Mutations in a nanobody modelled against a RelE/ParE family toxin

The target was a type II toxin-antitoxin system RelE/ParE family toxin from a Bacteroidota bacterium: MAGIKDIIWTDKSKNDLKNIYEFISYTVNEKKVFDTISKIIEKVEILYKTPKAGQREPKFEELKKEYRRLIEQHCKIVYHIMEDPVYINRVFDSRQNPGKLTIK

The starting binder was a 120-residue nanobody (VHH), numbered sequentially along its chain: QVQLVESGGGLVQAGGSLRLSCAASGSPFYLLSMGWYRQAPGKQREVVATSSPQGHTKYADSVKGRFTISRDNDKNTVDLQMNNLKPEDTADYYCRADNLPPDGPDSDYWGQGTQVTVSS

Backbone model:
């Protein structure tokens, strides 16, 4: 399968990263927060070569899009594939409130 | 806050070369998505080339094969090597950074720009 040319971070996924940053900065330290964020970005950029690397996320099948997930440590990265671009929809940290694990 | 300083613009003859450089500070560079954009008089600003935090590059069709974006994580710079310049490449060139974990209401930052003029 050919690679993709674009990965687009949605406003929600960028805000998810900000919330993870603030959570770790408050509970650990800034070096750990940047290491965590860089590992998330590194995992996401695998999708340039292998857009279907994540497992299917059938929980959202009603949205008529192919949703998949990647796992990086405590974080679940939810994304979907259009013909070329991959959209990063959400980044959930399992240490936060589990009730926030929705696309919405 | 991310600060961006461009350099390397000027006047060059058609067929010539220029190298633009953008120095970034204020955030860890390897987490920034970087890009070069340009705006000719009376036209909309357009993307020229981008480099993802891990080094994936993308180019506008009009510059493929002539322009090369490169990043240097040791110097915190992103450069645009422009070869075989044409009069239609004349524009203000702007460096852009997108800080993925936003540090304010917006996540993107722009330099003040550097002028490139290509004479026939």
């Amino acid at each position: 399968m050919a690679g993709i040319k674009d990965i687009i971070w949605t406003d929600k996924s960028k805000n998810d990263l900000k919330n993870i940053y603030e959570f770790i900065s408050y509970t650990v330290n800034e070096k750990k927060v940047f290491d965590t964020i860089s590992k998330i970005i590194e995992k996401v950029e695998i999708l340039y070569k292998t857009p279907k690397a994540g497992q299917r996320e059938p929980k959202f099948e009603e949205l008529k899009k192919e949703y998949r997930r990647l796992i990086e440590q405590h974080c679940k990265i939810v994304y979907h594939i259009m013909e070329d671009p991959v959209y990063i929809n959400r980044v959930f940290d399992s240490r936060q409130n589990p009730g926030k694990l929705t696309i919405k | 806050q991310v600060q961006l300083v461009e350099s390397g613009g000027g006047l060059v003859q058609a067929g010539g070369s220029l190298r633009l450089s953008c120095a970034a500070s204020g955030s860890p560079f390897y987490l920034l998505s970087m890009g070069w954009y340009r705006q000719a008089p009376g036209k909309q600003r357009e993307v020229v080339a981008t480099s993802s935090p891990q080094g994936h590059t993308k180019y506008a069709d009009s510059v493929k094969g002539r322009f090369t974006i490169s990043r240097d994580n040791d110097k915190n710079t992103v450069d645009l090597q422009m070869n075989n310049l044409k009069p239609e490449d004349t524009a203000d060139y702007y460096c852009r950074a997108d800080n993925l974990p936003p540090d304010g209401p917006d996540s993107d930052y722009w330099g003040q720009g550097t002028q490139v003029t290509v004479s026939s």

The site was a largely helical surface of the target, with nonpolar and aromatic residues (Trp9, Leu17, Tyr21, Phe34, Ile37, Ile41, Tyr48) alongside charged ones (Asp6, Lys14, Lys18, Glu42, Glu45). The binder's CDR1 lay against target Phe34 and Ser38, its CDR2 against the stretch from Ile41 to Tyr48, and its CDR3 against Trp9, Lys14, Leu17 and Ile41. All structures and binding outcomes were computed, and nothing was measured. Each mutant was built from, and compared with, the best design so far, termed the baseline.

Pro53Arg in the binder's CDR2 produced far looser predicted binding than the starting baseline. The proline had packed against target Ile41, whereas the mutant could not be docked with confidence. Replacing a compact, rigid ring with a long, charged chain may have unsettled this loop, but no contacts were available to confirm that.

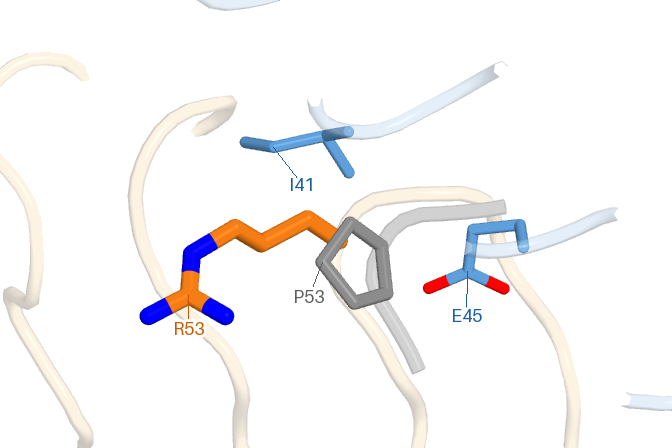
Binder Pro53Arg near target Ile41 and Glu45, with the old side chain in gray, the new one in orange and target residues in blue. Dashes in these pictures mark polar contacts in a single prediction; the description keeps to bonds found in a majority of the models.

With Gln54Ser and His56Arg in CDR2, the binder was expected to bind far less tightly. Gln54 had lain against target Glu42 and Glu45, hydrogen-bonding to the latter through the backbone, and His56 had rested on target Tyr48. The mutant had no reliable pose, and the effects of shortening one side chain and removing the other's ring could not be separated.

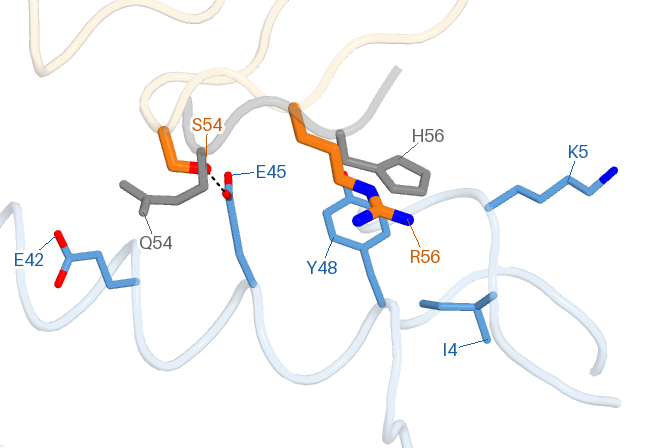
Gln54Ser and His56Arg near target Lys5, Glu42, Glu45 and Tyr48.

Gln54Thr yielded a binder predicted to grip the target more firmly than the baseline. Threonine kept the packing against target Glu42 and Glu45, and a side-chain hydrogen bond to Glu45 took the place of the backbone one. A short, branched residue with a hydroxyl plausibly suited this carboxylate. Elsewhere, binder Tyr30, Leu31 and Pro101 gained contacts with target Ile37, Tyr21 and Lys18, respectively. This mutant became the baseline.

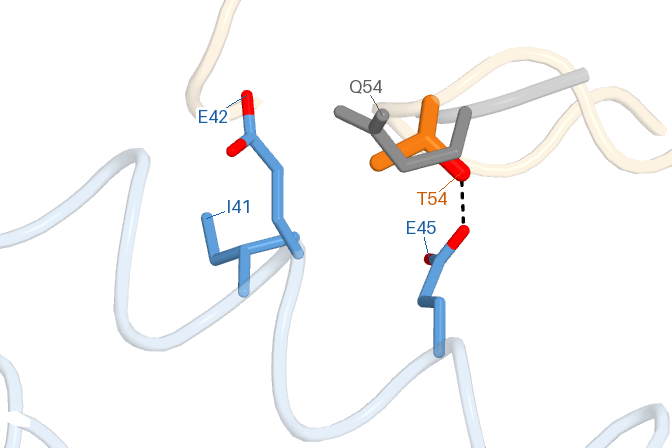
Gln54Thr near target Ile41, Glu42 and Glu45.

Ser52Asn with Thr54Ala in CDR2 produced much looser predicted binding, and no dependable complex emerged. Both original residues had hydrogen-bonded to target Glu45. Alanine cannot donate a side-chain hydrogen bond, and asparagine places its donor differently from serine, so the pair probably disrupted the hold on that glutamate.

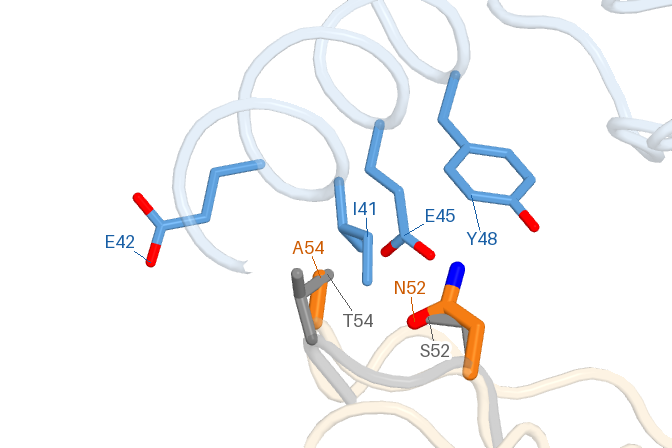
Ser52Asn and Thr54Ala, laid onto the baseline pose, near target Glu42, Glu45 and Tyr48.

With Pro53Asp in CDR2 and Leu100Asp in CDR3, the binder was expected to bind far less tightly. Both original residues had packed on target Ile41, and Leu100 also on Trp9. The mutant's placement was uncertain. Carboxylates are costly to strip of water against nonpolar surfaces, which could have mattered at either position.

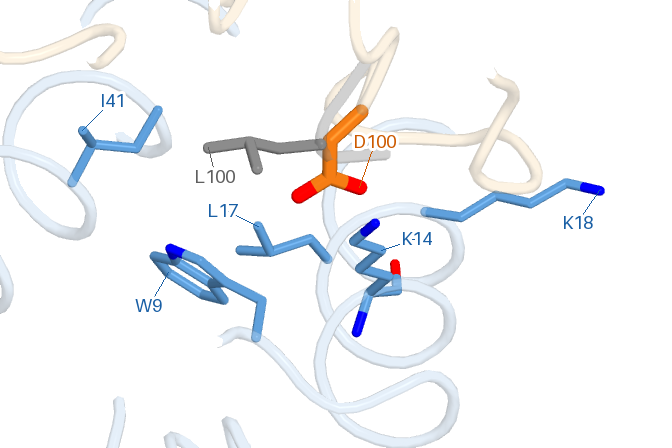
Leu100Asp, laid onto the baseline pose, near target Trp9, Lys14, Leu17 and Ile41.

Pro53Arg together with Pro101Val in CDR3 yielded a binder predicted to grip about as firmly as the baseline. Arg53 retained the packing on target Ile41 and added a salt bridge to Glu42, a hydrogen bond to Ser38 and a backbone hydrogen bond to Glu45. Val101 kept proline's contacts with target Leu17 and Lys18 and also reached Tyr21. Other contacts shifted, and the salt bridge from binder Asp98 to target Lys14 was lost, perhaps offsetting the gains. Arginine could therefore be accommodated at position 53 when Thr54 and Val101 were present. Neither mutation was carried forward.

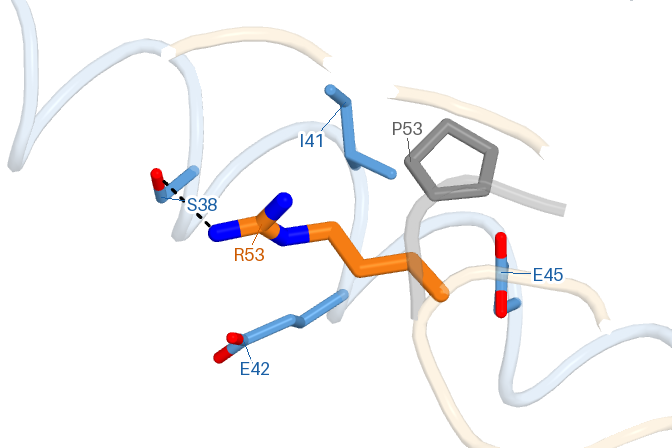
Pro53Arg near target Ser38, Ile41, Glu42 and Glu45.

Thr54Pro produced far looser predicted binding than the baseline and left the pose unresolved. Threonine had packed on target Glu42 and Glu45 and hydrogen-bonded to Glu45. Proline has neither a hydroxyl nor a backbone NH to offer, and it may also have strained the loop next to binder Pro53.

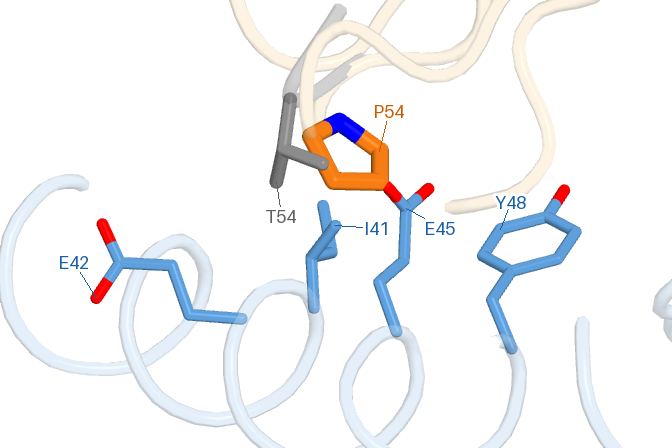
Thr54Pro, laid onto the baseline pose, near target Ile41, Glu42 and Glu45.

With Pro101Glu and Pro102Gln in CDR3, the binder was expected to bind much less tightly. The prolines had covered target Leu17, Lys14 and Lys18. Although glutamate might seem a match for those lysines, no trustworthy pose was found. Two flexible polar residues may have cost both loop rigidity and nonpolar packing.

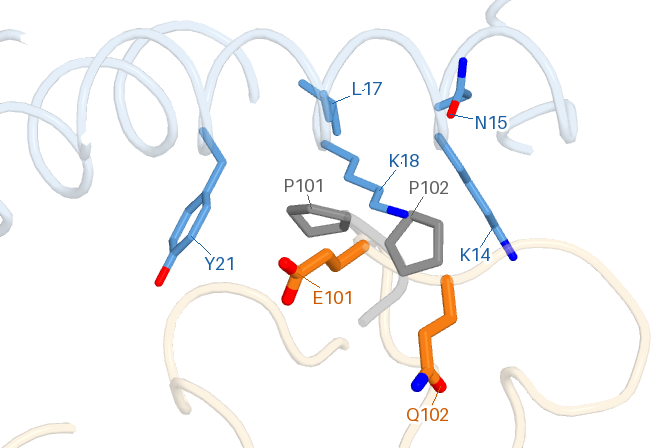
Pro101Glu and Pro102Gln near target Lys14, Leu17, Lys18 and Tyr21.

Ser52Asp with Pro53Val yielded a binder predicted to grip far less firmly, again without a well-defined complex. Aspartate put a negative charge where serine had hydrogen-bonded to target Glu45, making repulsion a likely contributor. Valine might have preserved proline's packing on target Ile41, but its own effect was not isolated.

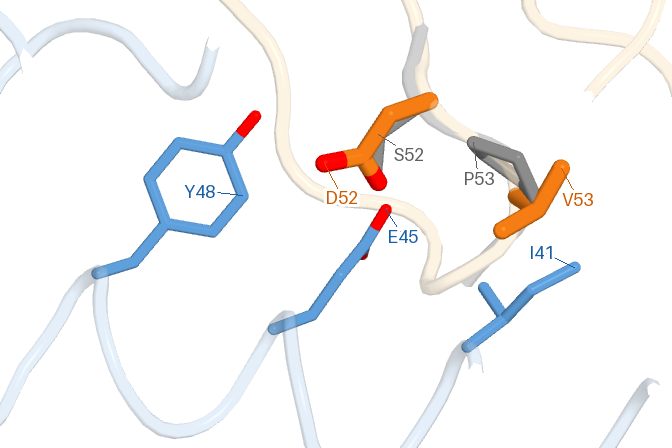
Ser52Asp and Pro53Val, laid onto the baseline pose, near target Ile41, Glu45 and Tyr48.

Leu31Pro in CDR1 with Pro102Asp in CDR3 produced much looser predicted binding. Leu31 had packed on target Tyr21 and Ile37, whereas Pro31 made no consistent contact. Asp102 exchanged proline's packing on target Lys14 and Lys18 for a backbone hydrogen bond to Lys18. Binder Leu100 moved from target Trp9 and Ile41 to Leu17, which Pro101 had left, and binder Leu32 took its place. The nanobody appeared to have shifted into a poorer fit.

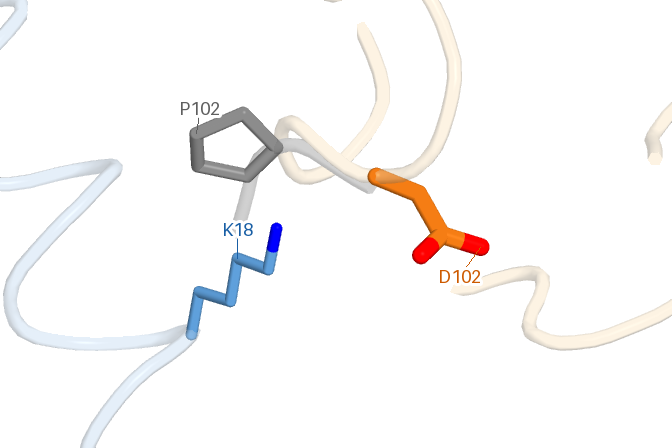
Pro102Asp near target Lys18, with the old binder laid onto the new pose.

With Tyr30Phe in CDR1, the binder was expected to bind less tightly. Tyrosine had packed on target Phe34, Ile37 and Ser38, and phenylalanine kept only Ser38. The lost nonpolar packing was a likely cause, although the contacts did not explain why removing a hydroxyl should have that effect.

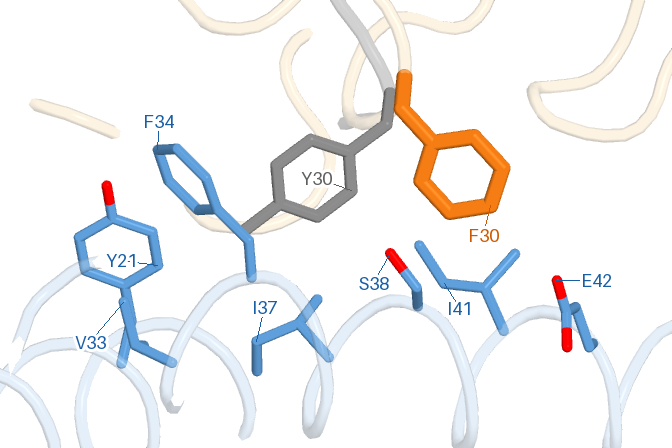
Tyr30Phe near target Phe34, Ile37 and Ser38.

Tyr30Phe combined with Pro101Val yielded a binder predicted to grip more firmly than the baseline. Here Phe30 stayed on target Phe34 and Ile37 and left Ser38. Val101 added target Tyr21 to the Leu17 and Lys18 contacts, while binder Pro102 lost Lys18. Because Tyr30Phe alone had been unfavorable, the gain pointed to valine in this background, probably through wider nonpolar packing. Both mutations entered the baseline.

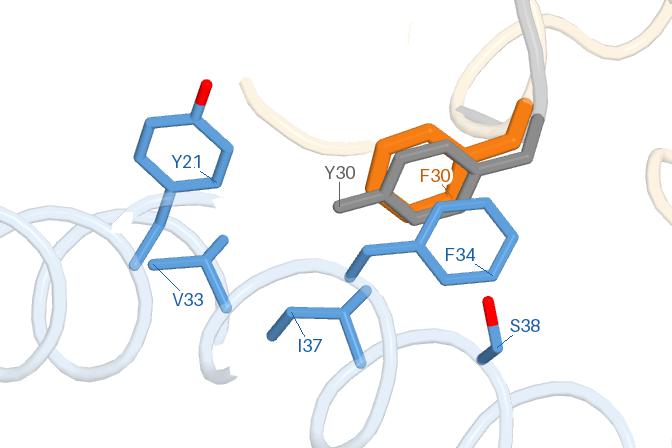
Tyr30Phe near target Tyr21, Phe34, Ile37 and Ser38.

Leu100Gln with Ser107Glu in CDR3 produced far looser predicted binding, and the binder could not be placed reliably. Leu100 had packed on target Trp9 and Ile41, and Ser107 had hydrogen-bonded to target Lys14. Glutamate could in principle pair with that lysine, while a polar amide seemed a poor substitute for leucine, but the two mutations were not tested apart.

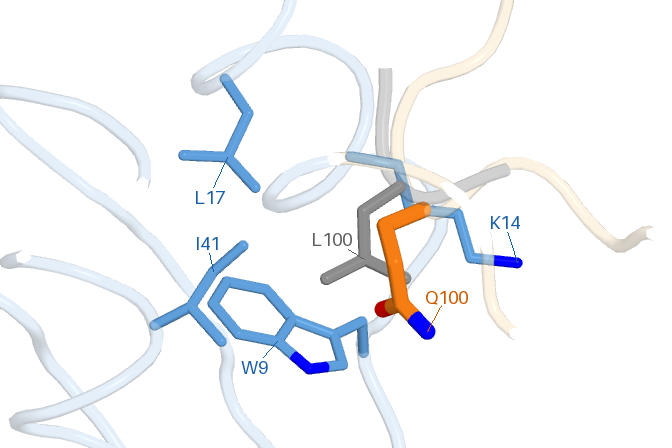
Leu100Gln near target Trp9, Lys14, Leu17 and Ile41.

With Phe30Leu and Leu31Tyr in CDR1, the binder was expected to bind more tightly. Leu31 had touched only target Tyr21 in this baseline, whereas Tyr31 spanned Tyr21, Phe34 and Ile37. Leu30 gave up phenylalanine's contacts with Phe34 and Ile37 and settled on target Ser38, and binder Val101 lost target Lys18. The pair thus moved the aromatic ring to a position from which it apparently covered the patch better. This mutant became the baseline.

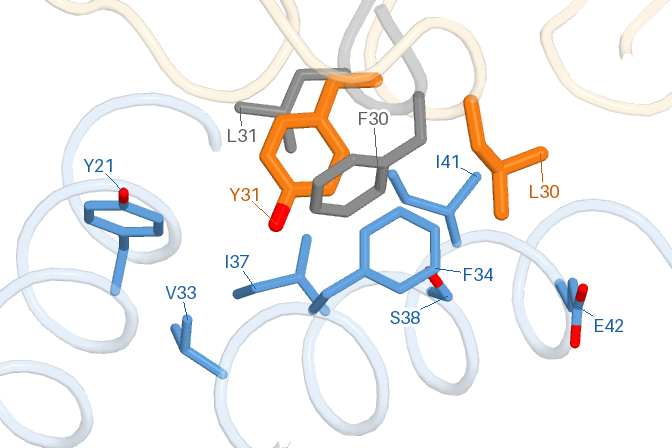
Phe30Leu and Leu31Tyr near target Tyr21, Phe34, Ile37 and Ser38.

Tyr31Ala yielded a binder predicted to grip less firmly. Alanine lost the packing on target Tyr21, Phe34 and Ile37 and only grazed Ile41. Binder Leu30 picked up Ile37, evidently without making up the loss, which supported a role for the large side chain at position 31.

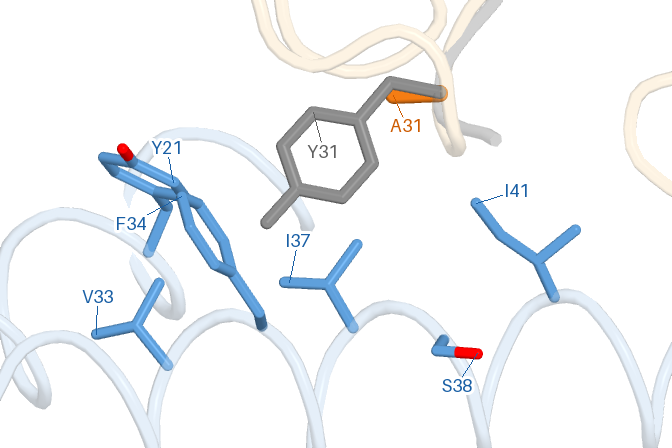
Tyr31Ala near target Tyr21, Phe34, Ile37 and Ile41.

Leu30Tyr produced roughly equivalent predicted binding. Tyrosine kept leucine's contact with target Ser38, added packing on Phe34 and Glu42, and hydrogen-bonded to Glu42. These additions brought no clear benefit, suggesting that position 30 was fairly tolerant once Tyr31 was present. The baseline kept Leu30.

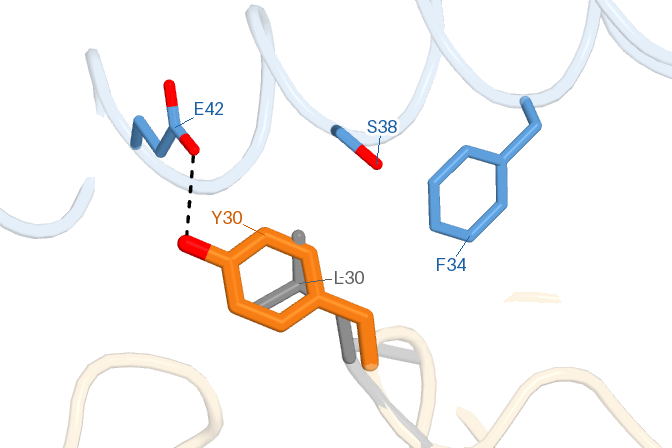
Leu30Tyr near target Phe34, Ser38 and Glu42.

The best design carried Tyr30Leu, Leu31Tyr, Gln54Thr and Pro101Val, had a confidently modelled interface, and was predicted to bind far better than the starting nanobody: QVQLVESGGGLVQAGGSLRLSCAASGSPFLYLSMGWYRQAPGKQREVVATSSPTGHTKYADSVKGRFTISRDNDKNTVDLQMNNLKPEDTADYYCRADNLVPDGPDSDYWGQGTQVTVSS

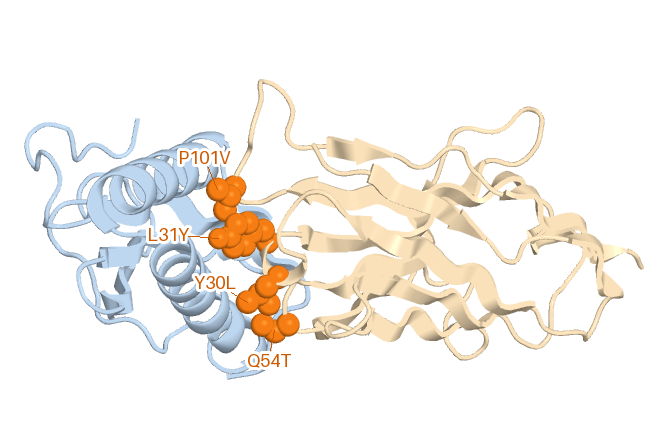
The final complex, with the target in pale blue, the binder in pale orange and side chains that differ from the start as orange spheres.

Overall, the predictions favored nonpolar coverage of the target's helices, flanked by well-placed polar contacts. The preferred binder had a large aromatic residue at position 31 against target Tyr21, Phe34 and Ile37, valine at 101 against Leu17 and Tyr21, and leucine at 100 against Trp9 and Ile41. Small hydroxyl-bearing residues at 52 and 54 held target Glu45, with Pro53 between them on Ile41. The binder also retained His56 on target Tyr48, a salt bridge from Lys58 to target Asp6, and Asp98, Pro102 and Ser107 around target Lys14, although none of these was tested alone. Position 30 accepted leucine or tyrosine beside Tyr31, and arginine at 53 depended on its context. The predictions disfavored alanine at 31 and proline at 54. On the weaker evidence of paired mutations, they also argued against proline at 31, acidic residues at 52 or 53, and polar or charged replacements at 100 to 102.